Q: The target is the bacterial chemotaxis protein CheW: MTDQTPKEQEAAPAAGMEETAAESVHDRMTEVMGFKLGEEEYAIDIMRIKEITPFFELTPIPRAPSYILGILSLRGNIVPIFDIKKKMGLPLTEITGKTRIIVLKNDDEQVGVLVDAITSAAQIPEKSIEPPPPMIKGLEAEYITGIGQYRGRMMIIMNIDEIIKME

The starting minibinder is: NPELTEEELQEYIDGVFVVLYEEKEEKGEITPKLIEEVKKILELMDPEERKIFLEFFRIRKEIYRRKKAQ

Predicted complex (target, then binder):
Amino acid sequence: MTDQTPKEQEAAPAAGMEETAAESVHDRMTEVMGFKLGEEEYAIDIMRIKEITPFFELTPIPRAPSYILGILSLRGNIVPIFDIKKKMGLPLTEITGKTRIIVLKNDDEQVGVLVDAITSAAQIPEKSIEPPPPMIKGLEAEYITGIGQYRGRMMIIMNIDEIIKME
Amino acid sequence: NPELTEEELQEYIDGVFVVLYEEKEEKGEITPKLIEEVKKILELMDPEERKIFLEFFRIRKEIYRRKKAQ
Repeated sequence: MTDQTPKEQEAAPAAGMEETAAESVHDRMTEVMGFKLGEEEYAIDIMRIKEITPFFELTPIPRAPSYILGILSLRGNIVPIFDIKKKMGLPLTEITGKTRIIVLKNDDEQVGVLVDAITSAAQIPEKSIEPPPPMIKGLEAEYITGIGQYRGRMMIIMNIDEIIKME
Repeated sequence: NPELTEEELQEYIDGVFVVLYEEKEEKGEITPKLIEEVKKILELMDPEERKIFLEFFRIRKEIYRRKKAQ
């Protein structure tokens, strides 16, 4: 058998009592890492994360945009750290012992985002993810891909590419 | 904070290795420096957070293994 990649057929079969049953049987999952910004819980695609570190004092970058807190050196790589609360217009919070840096991978680049705490690593049924409403907590819809539920908690699933987009 | 066990440390190291090297199909080695860096990070976490990171790595390894099996 040669390595013929199987077809990527994700469709649920149409059931004999058809439309409703087929839809309810389809149970594809999305994997996310949950975190806090202030009082709200957010999430990003686990596969976008390279690593998560505690907060360490950052090296300032002269003349950087205000949403760039500084840089961190990780295994010989220089990683700029975003204050995504500033980027998104959210209230700032204090650095604590729970503050973490999520280092994201984006092709050949690494960027870090500062979060107030890590809350979960979760699998969420895709069918339970709702599209973002036109307005949610003052956030622009471009930053949000959906609204998920995990263990009774609402999670705002972020469009990380828009958040780490340089301007 | 409870002391980090050798088994927990190895599980974290294996997870880091998958993310840094195997998923990217790059050659790499687990060095003493990498082990020390991982230890420092884990020592700053309480047990609840360490469980979250173990789950993160288990999910990542499961996704990676499924991709390799296709």

A: All structures and binding effects described here are computed rather than measured.

Q: What does I52V+I59K do to the binder?

A: It makes a poorer predicted binder. In helix 3, V52 trades target I118 for M33 and A121. K59 forms a salt bridge with target E31 but leaves A121, and binder I63 loses E31. The new charge pair may not repay the disturbed packing.

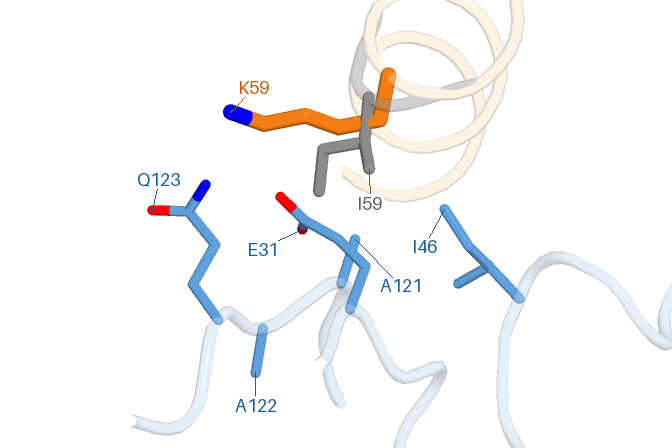
I59K near target E31, I46 and A121, with the old side chain gray, the new one orange and target residues blue. Dashes in these pictures mark polar contacts in a single prediction; some don't hold up in repeat predictions, and the text doesn't count them.

Q: What about F56M+R60V, in the same helix?

A: This is expected to reduce affinity. M56 keeps the ring's hydrophobic partners, target M33, I46 and I49, but V60 cannot make arginine's hydrogen bonds to the target backbone at I46 and I49, a plausible cost.

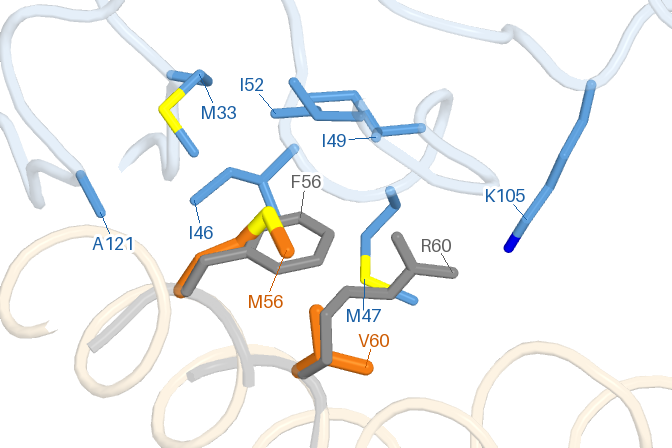
F56M+R60V beside target M33, I46, M47 and I49.

Q: And E37M+D46A?

A: The mutant is a far poorer predicted binder. Helix 2 loses the salt bridge from E37 to target R75, and the following loop loses that from D46 to target K98. Either loss could contribute.

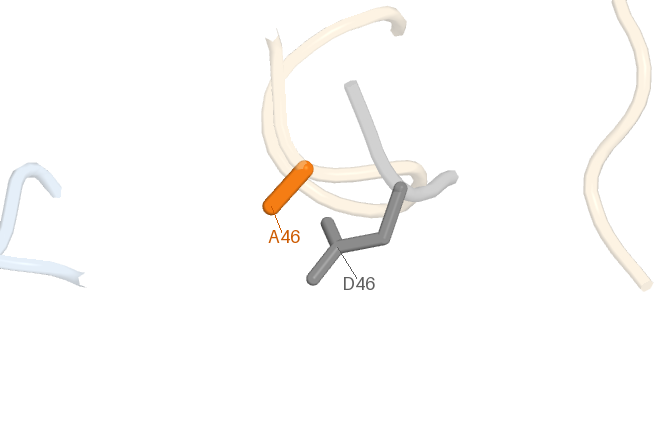
D46A, with the old binder laid onto the new pose and no target residue close enough to draw.

Q: How does L20Y+L34F fare?

A: It is expected to enhance affinity and becomes the parent sequence. In helix 1, L20 meets only target R75, whereas Y20 lies against K50, E51 and R75 and hydrogen-bonds to E51. A ring tipped with a hydroxyl seems to suit these long, charged side chains. Binder F34 only grazes R75, though it may contribute too.

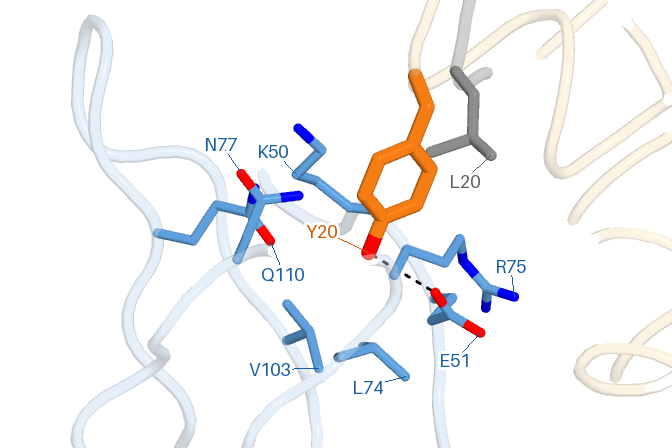
L20Y among target K50, E51 and R75.

Q: What comes of V38S+E55K?

A: A better predicted binder, which is carried forward. S38 turns a faint contact with target R75 into a hydrogen bond, while K55 stays against target A121 and adds a hydrogen bond to its backbone. Binder Y12 and F34 gain hydrogen bonds to target E51 and R75, respectively. Together these apparently outweigh the loss of binder E37's salt bridge.

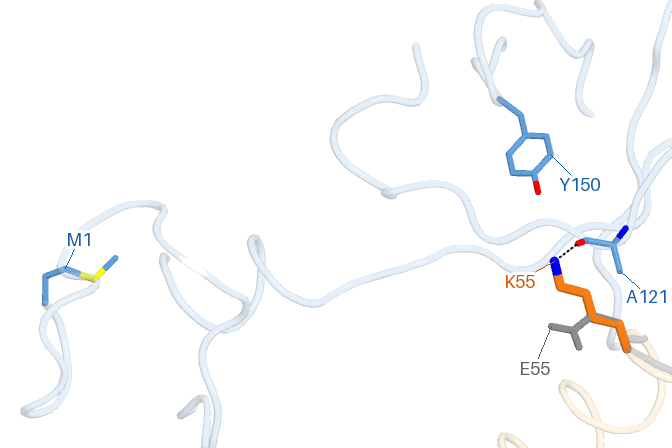
E55K near target A121 and Y150.

Q: What happens with Y20Q+F57W?

A: Affinity is expected to fall sharply. Q20 only brushes target K50 and N77, giving up tyrosine's broad contact and its bond to E51. Binder W57 reaches E51, but evidently does not compensate.

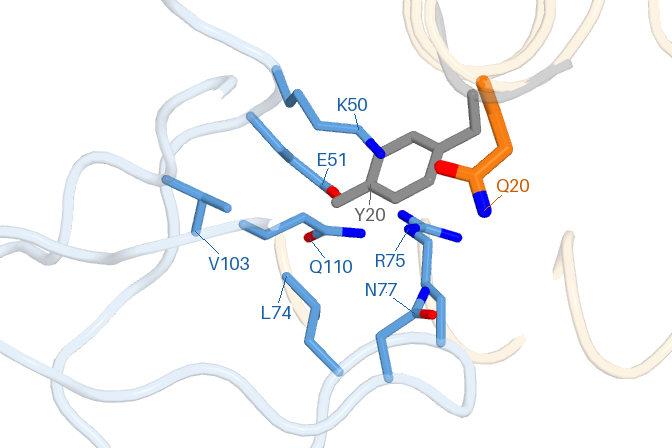
Y20Q near target K50, E51, R75 and N77.

Q: And E22L+F53L?

A: This is a better predicted binder and the new parent sequence. Position 22 has no steady target contact either way. L53 keeps target I52 but releases I118, while binder M45, E49 and I52 gain target I52, I118 and T119, respectively. The smaller side chain may let its neighbors settle, although the contacts do not clearly explain the gain.

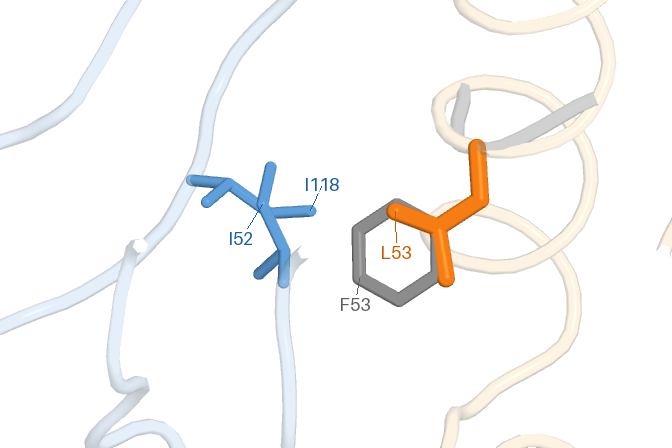
F53L beside target I52 and I118.

Q: What is the effect of E37W+K55W?

A: Predicted affinity is about unchanged, so the parent sequence stays. W37 adds target F56 and S73, and W55 adds target E31 and Q123, but both positions lose hydrogen bonds to the target backbone. The extra surface may simply offset that loss.

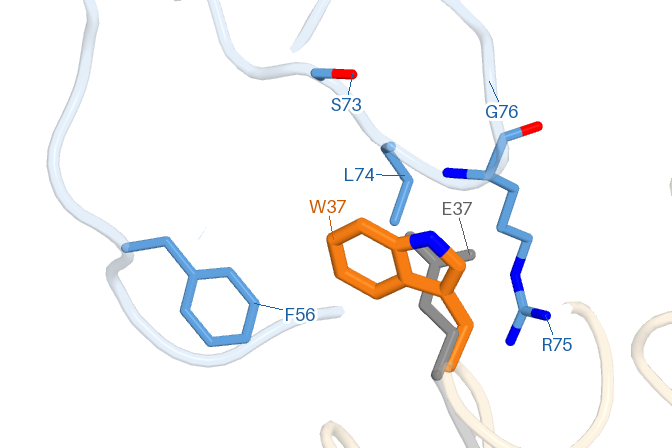
E37W against target F56, S73, L74 and R75.

Q: How about E37W+K55Y?

A: Again, predicted binding holds level, and the substitutions are not kept. W37 reaches target F56 and Y55 rests against target A121, without the backbone hydrogen bonds. Aromatic rings seem tolerated here, with no net benefit.

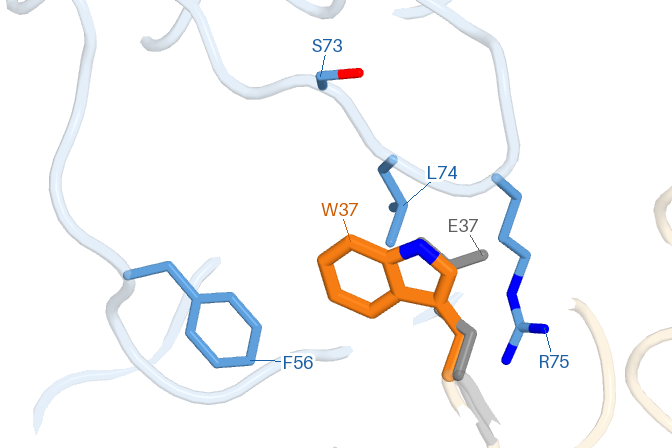
E37W alongside target F56, L74 and R75.

Q: What does D46A+E49R do?

A: It is expected to reduce affinity greatly. The mutant cannot be placed reliably on the target, so its contacts are unknown. In the parent sequence, D46 and E49 pair with target K98 and R100; removing both acids and adding a positive charge probably turns attraction into repulsion.

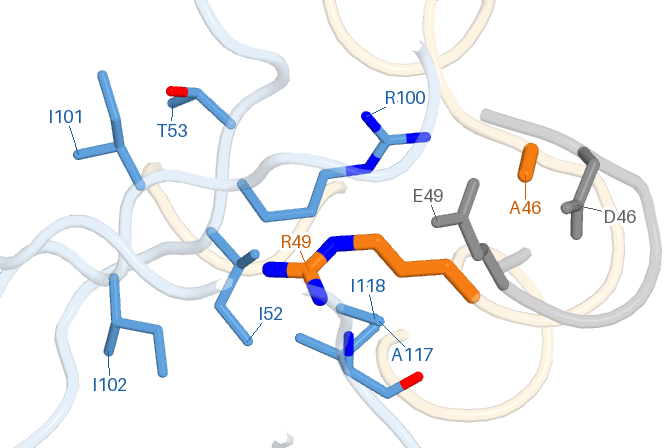
D46A+E49R laid onto the earlier design's pose, near target R100 and I118.

Q: And Y20K+R60Q?

A: That is a poorer predicted binder. Q60 retains the hydrogen bonds to the target backbone and replaces a like-charge encounter with target K105 by a hydrogen bond. K20, however, merely skims target R75 and N77, making the missing tyrosine the likelier cause.

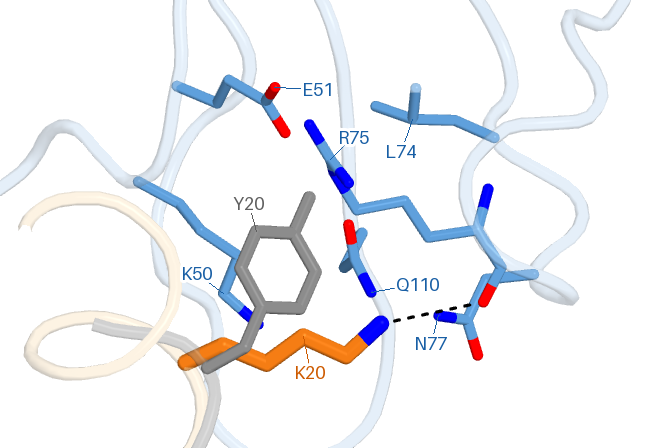
Y20K near target E51, R75 and N77.

Q: Where does L53N+I59M land?

A: About even in predicted affinity, leaving the parent sequence in place. Polar N53 makes only glancing contact with target I52 and I118, while M59 keeps target E31 and I46 and adds A121. A small loss and gain may cancel.

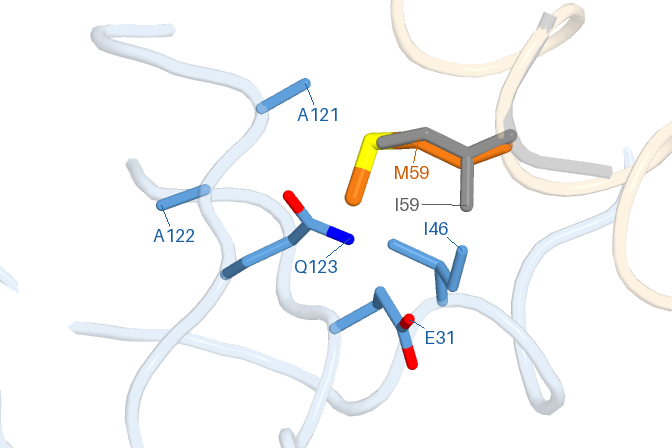
I59M beside target E31, I46 and A121.

Q: What follows from V16E+S38Y?

A: A much poorer predicted binder. E16 loses valine's contact with target R75, and bulky Y38 loses serine's hydrogen bond to it. Binder Y12 also parts from target E51, and binder V19 and Y20 from target K50, suggesting that the whole patch is disturbed.

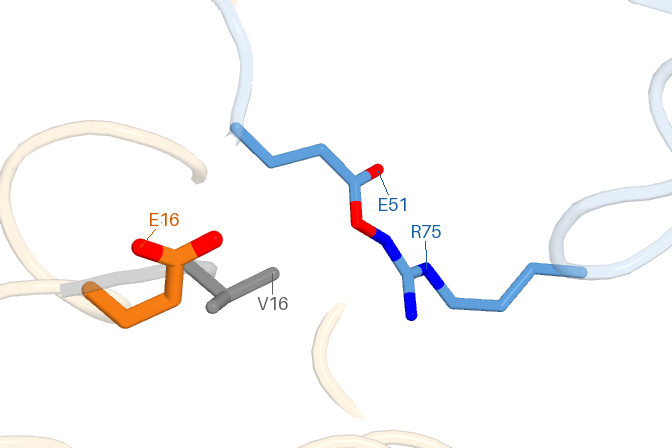
V16E near target E51 and R75.

Q: What about Y20L+L53F, which restores two starting residues?

A: The pair is expected to reduce affinity. F53 regains target I118, but L20 touches only target K50, losing E51 and R75. This again points to the value of Y20, though neither substitution is tested alone.

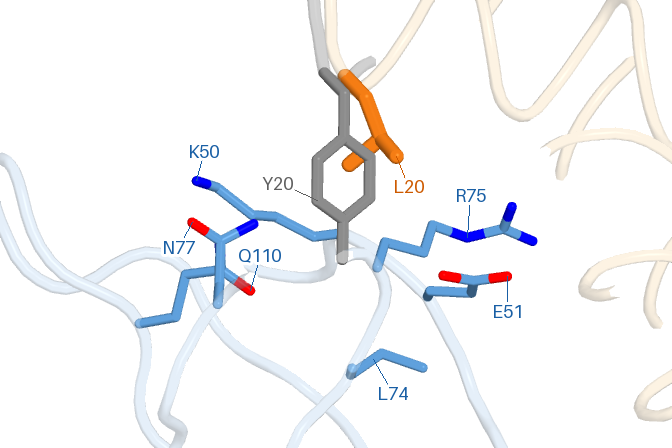
Y20L among target K50, E51 and R75.

Q: How does M45D+F56I do?

A: It is a far poorer predicted binder, with no trustworthy bound arrangement. In the parent sequence, loop residue M45 nestles against target I52, T53, P54 and R100, and binder F56 covers target M33, I46 and I49. A charge at the first site and a smaller, branched side chain at the second could each spoil the fit.

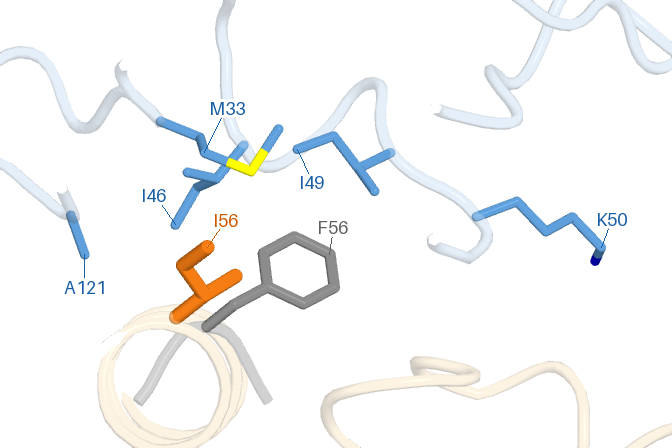
F56I near target M33, I46 and I49.

Q: And V19Y+E49D?

A: Expected affinity is reduced. Y19 adds target K105 to its contact with K50, and D49 forms salt bridges with target K98 as well as R100. Binder R60 loses its hydrogen bond to target I46, but otherwise the contacts do little to explain the decline.

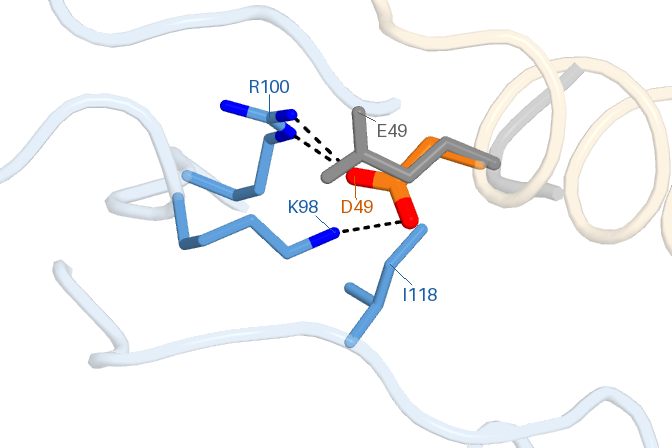
E49D beside target K98, R100 and I118.

Q: Which design is best overall?

A: The one carrying L20Y+E22L+L34F+V38S+F53L+E55K, a far better predicted binder than the start, with a confidently modelled interface: NPELTEEELQEYIDGVFVVYYLEKEEKGEITPKFIEESKKILELMDPEERKILLKFFRIRKEIYRRKKAQ

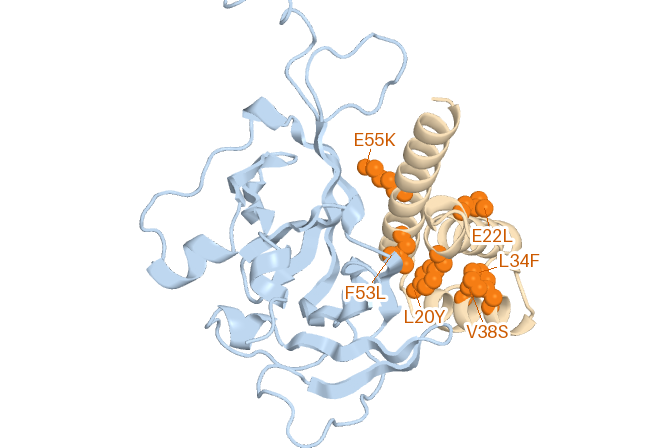
The final complex, with the target pale blue, the binder pale orange and side chains that differ from the start as orange spheres.

Q: What does CheW want from a binder?

A: Around target K50, E51 and R75, the predictions favor tyrosine at binder position 20, supported by nonpolar V16 and small, hydrogen-bonding S38. They favor acidic binder residues, D46 and E49, opposite target K98 and R100. Hydrophobic M45, I52, L53 and F56 on the binder cover the target's nonpolar surface, while binder K55 and R60 hydrogen-bond to its backbone.

Because the substitutions come in pairs, individual roles remain inferences. Still, the predictions argue against replacing binder Y20, stripping those acids, putting charge at 16 or 45, crowding 38, or giving up the ring at 56 or the hydrogen-bond donor at 60.